# Matching a nanobody to a charged helical face on a DUF433 protein

The target is a DUF433 domain-containing protein from an unclassified member of the Acidobacteriota. The site is awkward because it is neither greasy nor simply charged. Its helices show arginines (Arg80, Arg84, Arg90) interleaved with glutamates (Glu36, Glu86, Glu88), and small nonpolar footholds sit between them: Leu83, Ile87 and Phe91. A binder has to pair with charges of both signs without placing like against like, and still cover the nonpolar spots.

Target sequence: MSQATTTVPLSTDEAGVLRVAGTRVSLDSVIYAFLEGATPEEIAQAFPTLDLAAIYSVLGYYLQNRAEVEQYLEQRKVEREELRKEIESRFNPQGLRERLLARKNI

The binder is a nanobody, numbered here sequentially along the chain rather than by an antibody scheme.

Starting nanobody: QVQLQESGGGLVQAGGSLRLSCAASGNTSSIDIYGWYRQAPGKEREFVAGIKDGRTAYADSVKGRFTISRDNAKNTVYLQMNSLKPEDTAVYYCAAVLSRSPFDYWGQGTQVTVSS

Co-folded model of the target and the binder:
């Protein structure tokens, strides 16, 4: 009997982001939901474009390749944190009154 | 020079989904960054999601559940909110900045209420 193999349903977009094949859902979304305690069935409800078999395959891949997947996610986290900092520096969500009060304290 | 109008808010049960829209008008070709912020009663307005040049960032509390996207043909940015929780209840604000302006632009907000 030949050895069984499976293809993990991940594809890389032009920006280097891993996504579940045939969808716009990122690997990050699936893994972070799983780490927060979601079951594969709950993930399928949250992301209706995902096939349940694909979710299980992606999670199995993660569990067998933790170091590589976690390094990828950490790099992605750093990139998102840098973008978030840029965004927050460009917006002042407190509004005008809060800005005027802050200037008086300087 | 930029006007933003949110829509799509409402009442939804926990576990449900909503899609917010933000239509931009005026000098939309100069918009550098779109963002979504939210404010719950008694709390400060907080970052939810942002998009710049197709790159996206999210607050930790919504990561994996919310998706920001942009339709340049319609000058519209969206916030797809899935797996909603009561703690997501807030007024949601669309925001934008232009590439050559220090000023931020804000919509009027749309209420999202998630019931248990």
């Amino acid at each position: 009997m030949s050895q069984a193999t499976t293809t993990v349903p991940l594809s890389t977009d032009e920006a280097g982001v891993l996504r579940v094949a045939g969808t716009r859902v990122s690997l990050d979304s699936v893994i972070y939901a799983f780490l927060e305690g979601a079951t594969p069935e709950e993930i399928a409800q949250a992301f209706p474009t995902l096939d349940l078999a694909a979710i299980y395959s992606v999670l199995g891949y993660y569990l067998q390749n933790r170091a590589e997947v976690e390094q990828y996610l950490e790099q992605r986290k750093v990139e998102r944190e840098e973008l978030r900092k840029e965004i927050e520096s460009r917006f002042n969500p407190q509004g005008l009154r809060e800005r005027l009060l802050a200037r008086k304290n300087i | 020079q930029v006007q933003l109008q949110e829509s799509g808010g409402g009442l939804v049960q926990a576990g449900g989904s909503l899609r917010l829209s933000c239509a931009a008008s005026g000098n939309t070709s100069s918009i550098d960054i779109y963002g979504w912020y939210r404010q719950a009663p008694g709390k400060e307005r907080e970052f939810v999601a942002g998009i710049k040049d197709g790159r996206t960032a999210y607050a930790d509390s919504v990561k994996g559940r919310f998706t920001i996207s942009r339709d340049n043909a319609k000058n519209t940015v969206y916030l797809q909110m899935n797996s909603l929780k009561p703690e997501d209840t807030a007024v949601y604000y669309c925001a934008a900045v232009l590439s050559r302006s220090p000023f931020d632009y804000w919509g009027q907000g749309t209420q999202v209420t998630v019931s248990s």

In the starting model, the first binding loop (CDR1) places Asp32 in a salt bridge with target Arg90, and Ile33 lies against target Ile87, Arg90 and Phe91. In the second loop (CDR2), Lys52 pairs with target Glu86, while Arg55 and Ala57 cover target Leu83. The third loop (CDR3) reaches target Arg90 and Phe91.

Nobody has made or assayed any of these nanobodies: the structures are computed, and so is every effect on binding. Each candidate below is compared with the template, meaning the best design up to that point.

## Aspartate for Tyr58, glutamate for Ser101, arginine for Asp104

The template here is the starting nanobody. This candidate has aspartate in place of Tyr58 in CDR2, glutamate in place of Ser101 in CDR3, and arginine in place of Asp104, also in CDR3. Tyr58 only grazes target Arg84, and Ser101 only grazes target Arg90. Asp104 does more: it lies against target Phe91, and its side chain hydrogen-bonds to the backbone of target Asn92.

The candidate scores above the template and replaces it. Asp58 now forms a salt bridge with target Arg80. Arg104 contacts target Arg90, Phe91 and Asn92, and its side chain hydrogen-bonds to the backbone of Arg90 and Asn92. Glu101 finds no steady partner. Binder Tyr37 and Arg45 lose their contact with target Pro93. The new charge pair at Arg80 probably helps, but the three substitutions arrive together and their shares can't be separated.

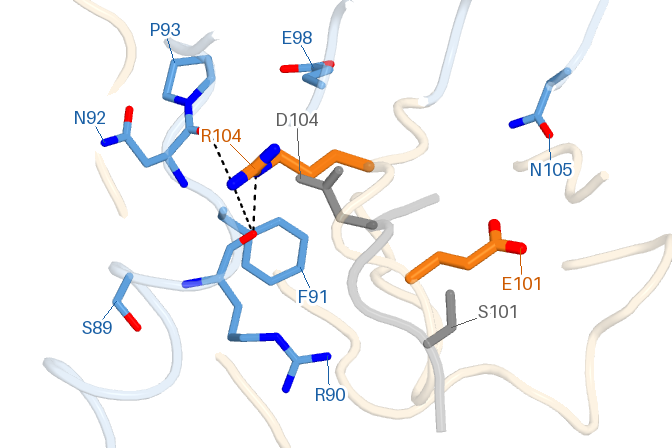
Arginine in place of Asp104 and glutamate in place of Ser101, with old side chains in gray, new ones in orange and target residues, including Arg90, Phe91 and Asn92, in blue. Each close-up shows one of several predicted models, with close polar atoms joined by dashes; only those that persist from model to model count as bonds in the text.

## Proline for Asp32, serine for Tyr34, leucine for Arg55

Next come proline in place of Asp32 and serine in place of Tyr34, both in CDR1, and leucine in place of Arg55 in CDR2. Asp32 holds the salt bridge with target Arg90, Tyr34 lightly touches target Phe91, and Arg55 lies along target Leu83.

The calculation strongly disfavors this candidate, and the template stays. The model no longer places the nanobody reliably on the target, so there are no new contacts to interpret. Proline can't replace the negative charge that faces Arg90, which may be part of the problem, but the result belongs to all three substitutions jointly.

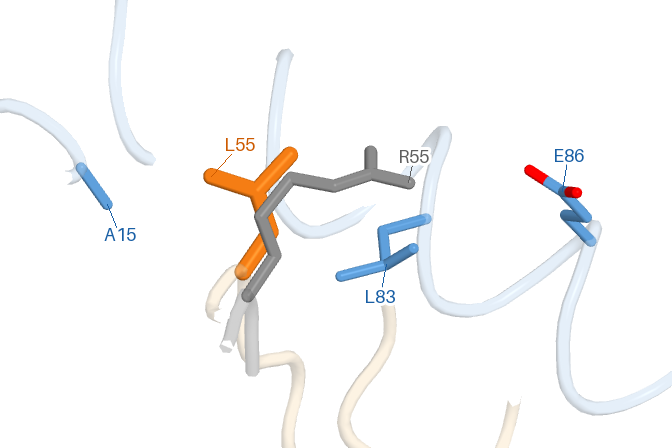
Leucine in place of Arg55, near target residues Ala15, Leu83 and Glu86.

## Aspartate for Gly35, valine for Ile51, methionine for Arg55

This candidate carries aspartate in place of Gly35 in CDR1, plus valine in place of Ile51 and methionine in place of Arg55 in CDR2. Gly35 has a marginal contact with target Phe91, Ile51 has one with target Ile87, and Arg55 again covers target Leu83.

It is predicted to weaken binding by a large margin, so the template is unchanged. Once more the binding pose is too uncertain to read. Aspartate puts a charge where glycine had no side chain, next to an aromatic residue, and that is a plausible liability. Nothing here isolates it from the other two changes.

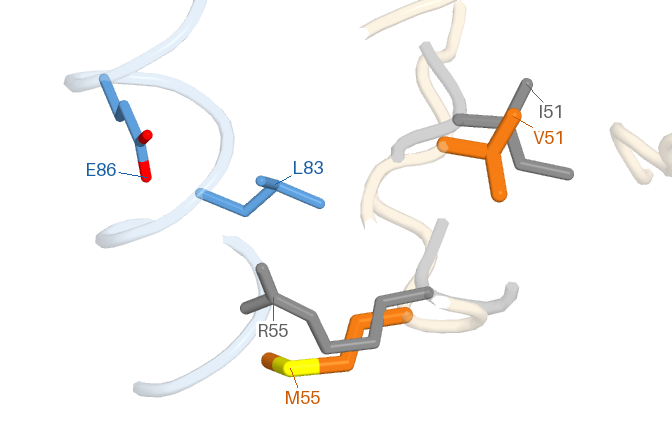
Methionine in place of Arg55 and valine in place of Ile51, near target residues Leu83 and Glu86.

## Arginine for Ser99

A single substitution in CDR3 puts arginine in place of Ser99, which makes only slight contact with target Arg90.

The candidate scores level with the template, which is kept. Arg99 touches target Arg90 as lightly as serine did, and binder Arg104 no longer packs against that same residue. A positive side chain has no charge to pair with on Arg90, which may be why the extra length gains nothing.

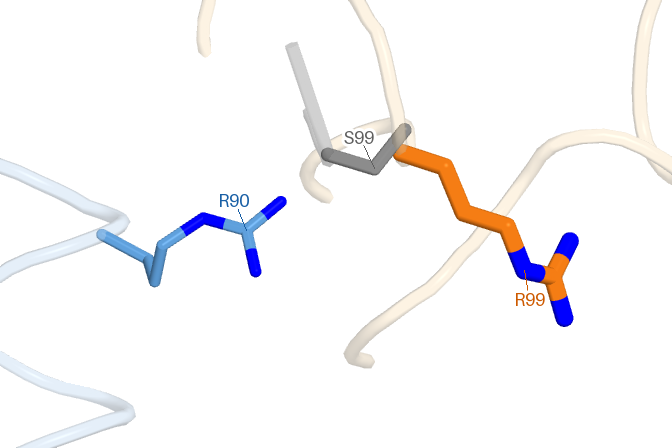
Arginine in place of Ser99, near target residue Arg90.

## Glutamate for Thr56

In CDR2, glutamate stands in place of Thr56, whose contacts with target Arg80 and Leu83 are slight.

This substitution is predicted to strengthen binding, and the candidate becomes the template. Glu56 forms salt bridges with target Arg19 and Arg24, while binder Arg104 loses its packing on target Arg90. The likely reason is charge: threonine is neutral, whereas glutamate can pair with two arginines.

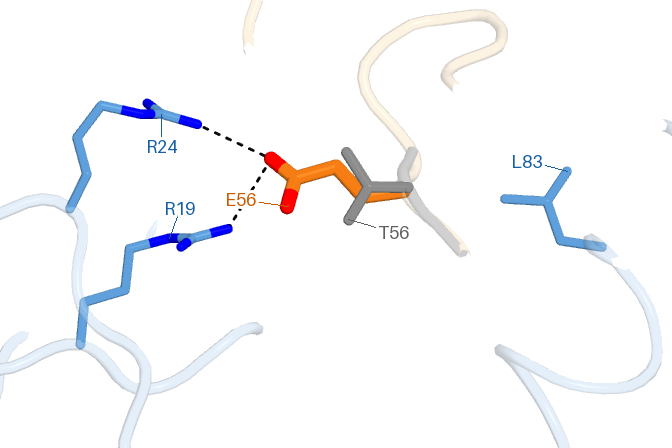
Glutamate in place of Thr56, near target residues Arg19, Arg24 and Leu83.

## Isoleucine for Ala57

One position along CDR2, isoleucine takes the place of Ala57, a small residue resting on target Leu83 and Arg84.

Despite its modest appearance, the substitution is strongly disfavored by the calculation, and the template stands. Ile57 touches Leu83 and Arg84 as alanine did and adds target Arg80. At the edge of the interface, the side chain of binder Ser17 loses its hydrogen bond to the backbone of target Ala46. These contacts don't account for so large a drop. Isoleucine is bulkier than alanine, so crowding is a reasonable guess, but no more than that.

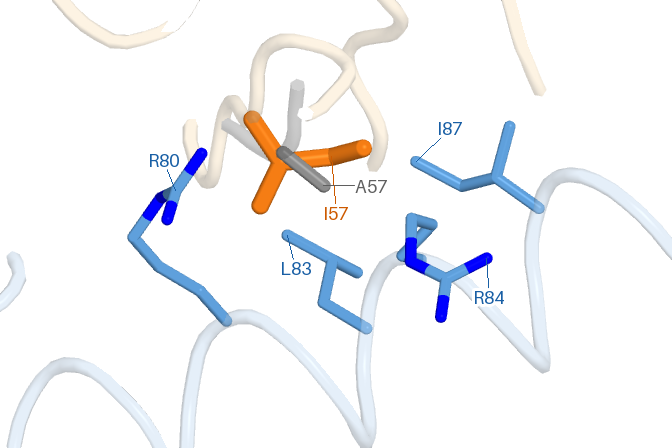
Isoleucine in place of Ala57, near target residues Arg80, Leu83, Arg84 and Ile87.

## Isoleucine for Lys52, aspartate for Glu56, tryptophan for Ala96

Here isoleucine is in place of Lys52 and aspartate in place of Glu56, both in CDR2, with tryptophan in place of Ala96 in CDR3. Lys52 lies against target Glu86 but also sits near the like charge of target Arg90. Glu56 bridges target Arg19 and Arg24, and Ala96 just meets target Phe91.

The candidate scores below the template, which is retained. Ile52 packs on target Leu83, Glu86 and Ile87, yet Asp56 keeps only the Arg19 salt bridge, and Trp96 makes no steady contact. Binder Asp32 also loses its salt bridge with target Arg90. Fewer charge pairs may outweigh the added nonpolar contact, though the blame can't be divided among the three.

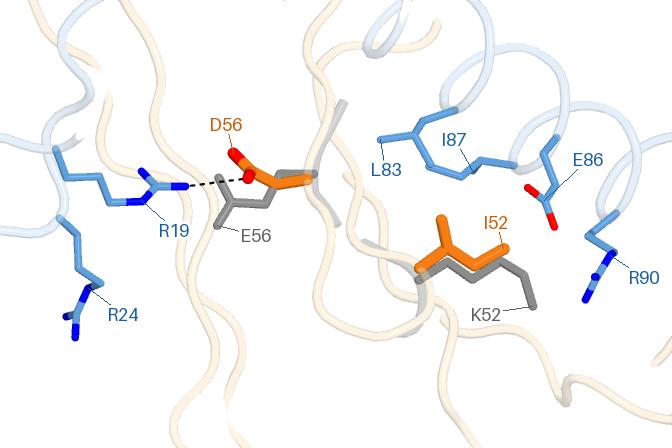
Isoleucine in place of Lys52 and aspartate in place of Glu56, near target residues including Arg19, Arg24, Glu86 and Arg90.

## Serine for Gly54

Serine replaces Gly54 in CDR2, a position with no steady contact to the target.

The calculation sees no real difference, and the template remains. Ser54 settles against target Glu14, while binder Ser69 gives up its contact with target Arg24. Serine is small and uncharged, so a minor effect is unsurprising.

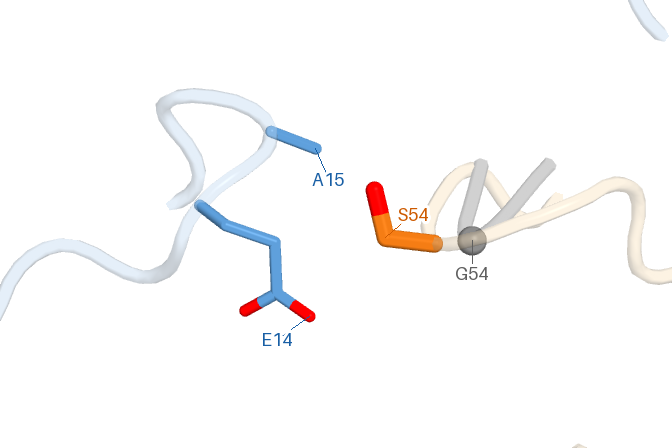
Serine in place of Gly54, near target residues Glu14 and Ala15.

## Lysine for Ala59

At the end of CDR2, lysine goes in place of Ala59, which barely meets target Arg84.

The calculation disfavors this candidate, so the template is kept. Lys59 still has only a slight contact with Arg84. Elsewhere, binder Ser17 loses its hydrogen bond to the backbone of target Ala46 and its contact with target Pro48, and the backbone hydrogen bond from binder Gly64 to target Ser29 disappears. Bringing a second positive charge close to Arg84 is the probable fault.

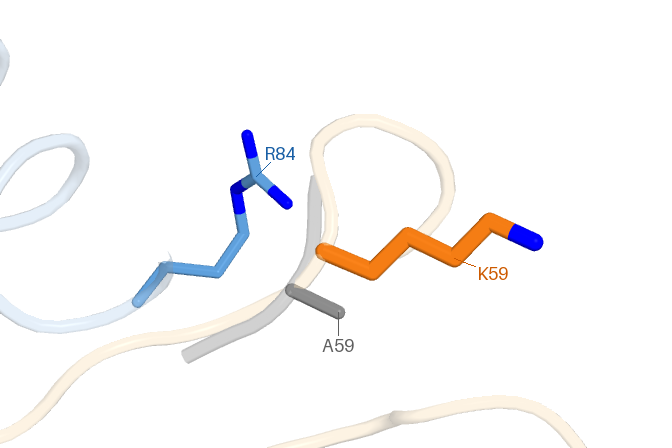
Lysine in place of Ala59, near target residue Arg84.

## Threonine for Pro102

In CDR3, threonine is placed where Pro102 was. The proline has no steady contact with the target.

This candidate matches the template in the prediction, and the template is not replaced. Thr102 makes no steady contact either, and binder Phe47 loses its packing on target Ile87. Neither side chain engages the target here, which would explain the indifference.

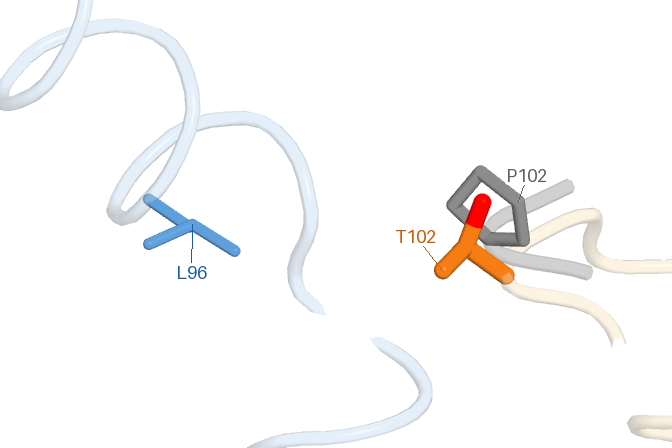
Threonine in place of Pro102, near target residue Leu96.

## Leucine for Phe103

The neighboring CDR3 position receives leucine in place of Phe103, another residue without a steady target contact.

Predicted binding is essentially unchanged, and the template carries on. Leu103 also stays clear of steady contact, and binder Ser69 loses its touch on target Arg24. With no direct role in the interface, exchanging one nonpolar side chain for another seems to matter little.

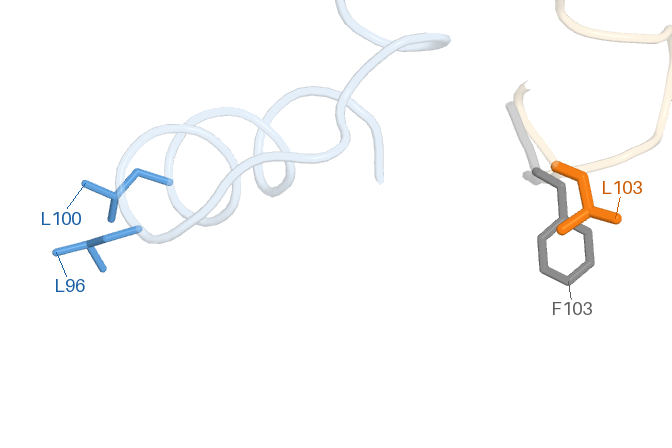
Leucine in place of Phe103, near target residues Leu96 and Leu100.

## Tyrosine for Gly50

At the start of CDR2, tyrosine stands in place of Gly50, which has only a fleeting contact with target Ile87.

The candidate scores above the template and takes over from it. Tyr50 packs on target Arg84, Ile87, Glu88 and Phe91, and it hydrogen-bonds to Glu88. Binder Lys52 gains contact with Ile87, while binder Ile33 and Tyr37 both let go of Phe91. Tyrosine probably suits this mixed patch because its ring can cover nonpolar surface while its hydroxyl serves a charged neighbor.

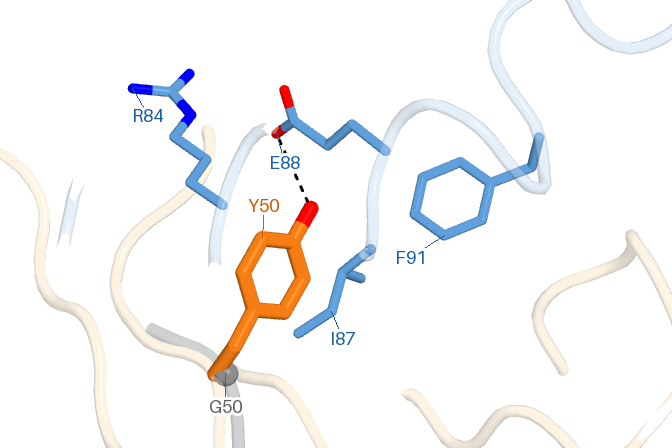
Tyrosine in place of Gly50, near target residues Arg84, Ile87, Glu88 and Phe91.

## Glutamate for Lys52

Glutamate now takes the place of Lys52 in CDR2. In the current template, this lysine packs on target Leu83 and Ile87 and forms a salt bridge with target Glu86.

The reversal of charge is predicted to weaken binding, and the template holds. Glu52 does find a salt bridge with target Arg90, but it sits near the like charge of Glu86. Binder Arg55 loses its own salt bridge with Glu86. Repulsion from Glu86 likely costs more than the pairing with Arg90 returns.

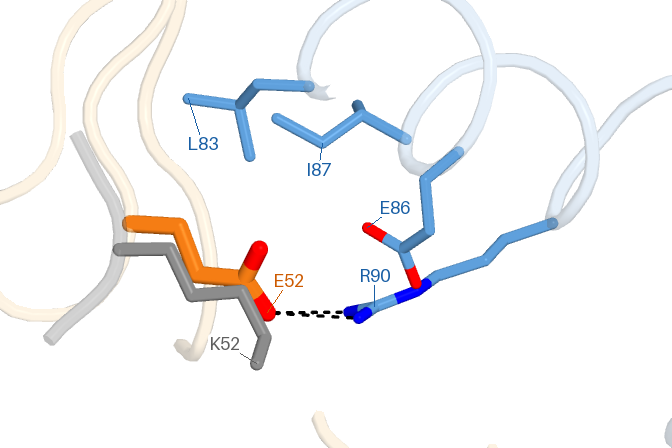
Glutamate in place of Lys52, near target residues Leu83, Glu86, Ile87 and Arg90.

## Glutamate for Asp32, isoleucine for Lys52, tyrosine for Asp58

This candidate combines glutamate in place of Asp32 in CDR1 with isoleucine in place of Lys52 and tyrosine in place of Asp58 in CDR2. All three old residues hold salt bridges: Asp32 with target Arg90, Lys52 with target Glu86, and Asp58 with target Arg80.

It scores far below the template, which stays in place, and the model can't settle on a binding pose. Glutamate keeps the negative charge at position 32, but isoleucine and tyrosine remove the charges at the other two. That loss is a plausible cause, though the substitutions weren't separated.

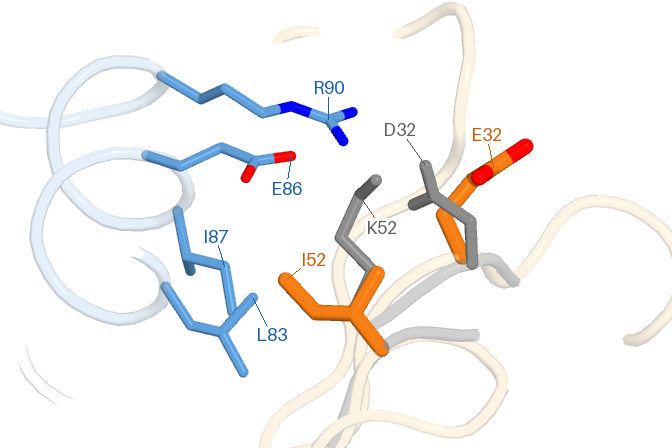
Isoleucine in place of Lys52 and glutamate in place of Asp32, laid onto the earlier design's pose, near target residues Leu83, Glu86, Ile87 and Arg90.

## Asparagine for Gly54, methionine for Arg55, glutamate for Arg104

Asparagine in place of Gly54 and methionine in place of Arg55 alter CDR2, while glutamate in place of Arg104 alters CDR3. Gly54 brushes target Ala15. Arg55 packs on target Leu83 and pairs with target Glu86, and Arg104 lies against target Phe91.

The calculation disfavors the combination heavily, leaving the template as it was. No dependable pose emerges, so the new side chains can't be assigned contacts. Methionine has no charge to offer Glu86, which may contribute, but the three effects remain tangled.

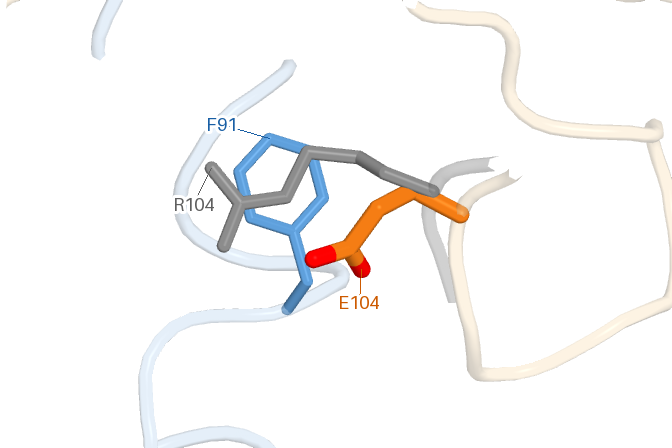
Glutamate in place of Arg104, laid onto the earlier design's pose, near target residue Phe91.

## Glycine for Arg100

Glycine replaces Arg100 in CDR3, removing a long side chain that has only a faint contact with target Arg90.

The candidate is predicted to bind about as well as the template, which is kept. Gly100 still lies close to Arg90 without engaging it, and binder Asn82 loses its packing on target Ala46. Since arginine had no opposite charge to meet at Arg90, little seems to be lost with it.

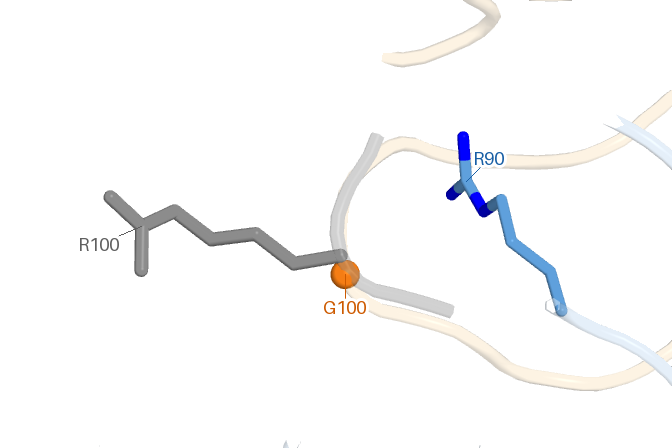
Glycine in place of Arg100, near target residue Arg90.

## Tryptophan for Arg100

The same CDR3 position is now given tryptophan in place of Arg100, starting from the same faint contact with target Arg90.

Again the calculation finds no meaningful change, and the template is retained. Trp100 packs on target Arg103, but the backbone hydrogen bond from binder Leu98 to target Arg90 is gone. One contact gained and one lost may roughly cancel.

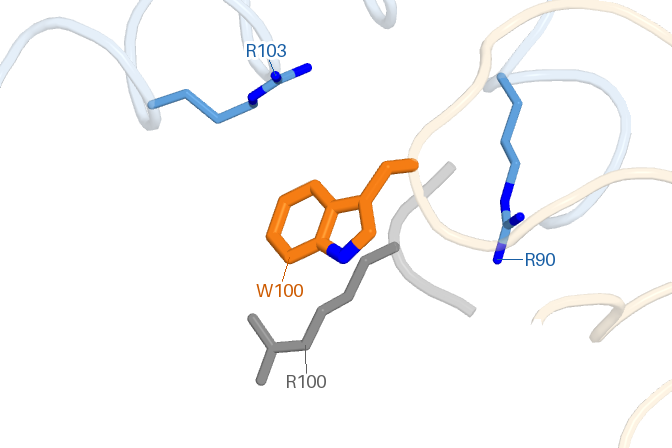
Tryptophan in place of Arg100, near target residues Arg90 and Arg103.

## The design that stands at the end

The best design is the template that gained Tyr50. It carries five substitutions relative to the start: Tyr50, Glu56, Asp58, Glu101 and Arg104. It scores far above the starting nanobody, and its modelled interface is confident.

Final nanobody: QVQLQESGGGLVQAGGSLRLSCAASGNTSSIDIYGWYRQAPGKEREFVAYIKDGREADADSVKGRFTISRDNAKNTVYLQMNSLKPEDTAVYYCAAVLSREPFRYWGQGTQVTVSS

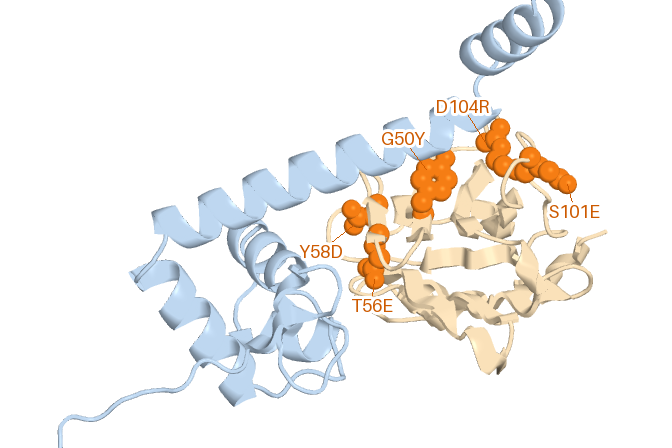
The whole final complex, with the target in pale blue, the binder in pale orange, and the side chains that differ from the start as orange spheres.

## What this target wants from a binder

The predictions favor a CDR2 that carries most of the interface, with its charges matched to the target's. Position 56 wants a negative side chain long enough to serve target Arg19 and Arg24; glutamate improves on threonine there in a test of its own. Aspartate at 58 faces target Arg80 sensibly, although it was only ever judged alongside other changes.

Position 52 favors a positive side chain opposite target Glu86. Glutamate alone is worse there, and isoleucine appears only in combinations that lose. Arg55 deserves similar caution: every candidate that replaces it fares far worse, but always with other substitutions present. The same doubt covers Asp32, the partner of target Arg90.

For the nonpolar footholds, position 50 favors tyrosine, which spans target Ile87 and Phe91 and also bonds to Glu88. Position 57 should stay small, since isoleucine is strongly disfavored. Position 59 should not take lysine, which sits beside target Arg84.

CDR3 looks more forgiving. Single substitutions at 99, 100, 102 and 103 leave the prediction about where it was. Arg104 contacts Phe91 in the final model, but its own contribution, like that of Glu101, was never isolated.

Overall, the predictions favor pairing each exposed charge with its opposite, covering Ile87 and Phe91 with an aromatic side chain, and avoiding both like charges and added bulk where CDR2 lies close to the helix.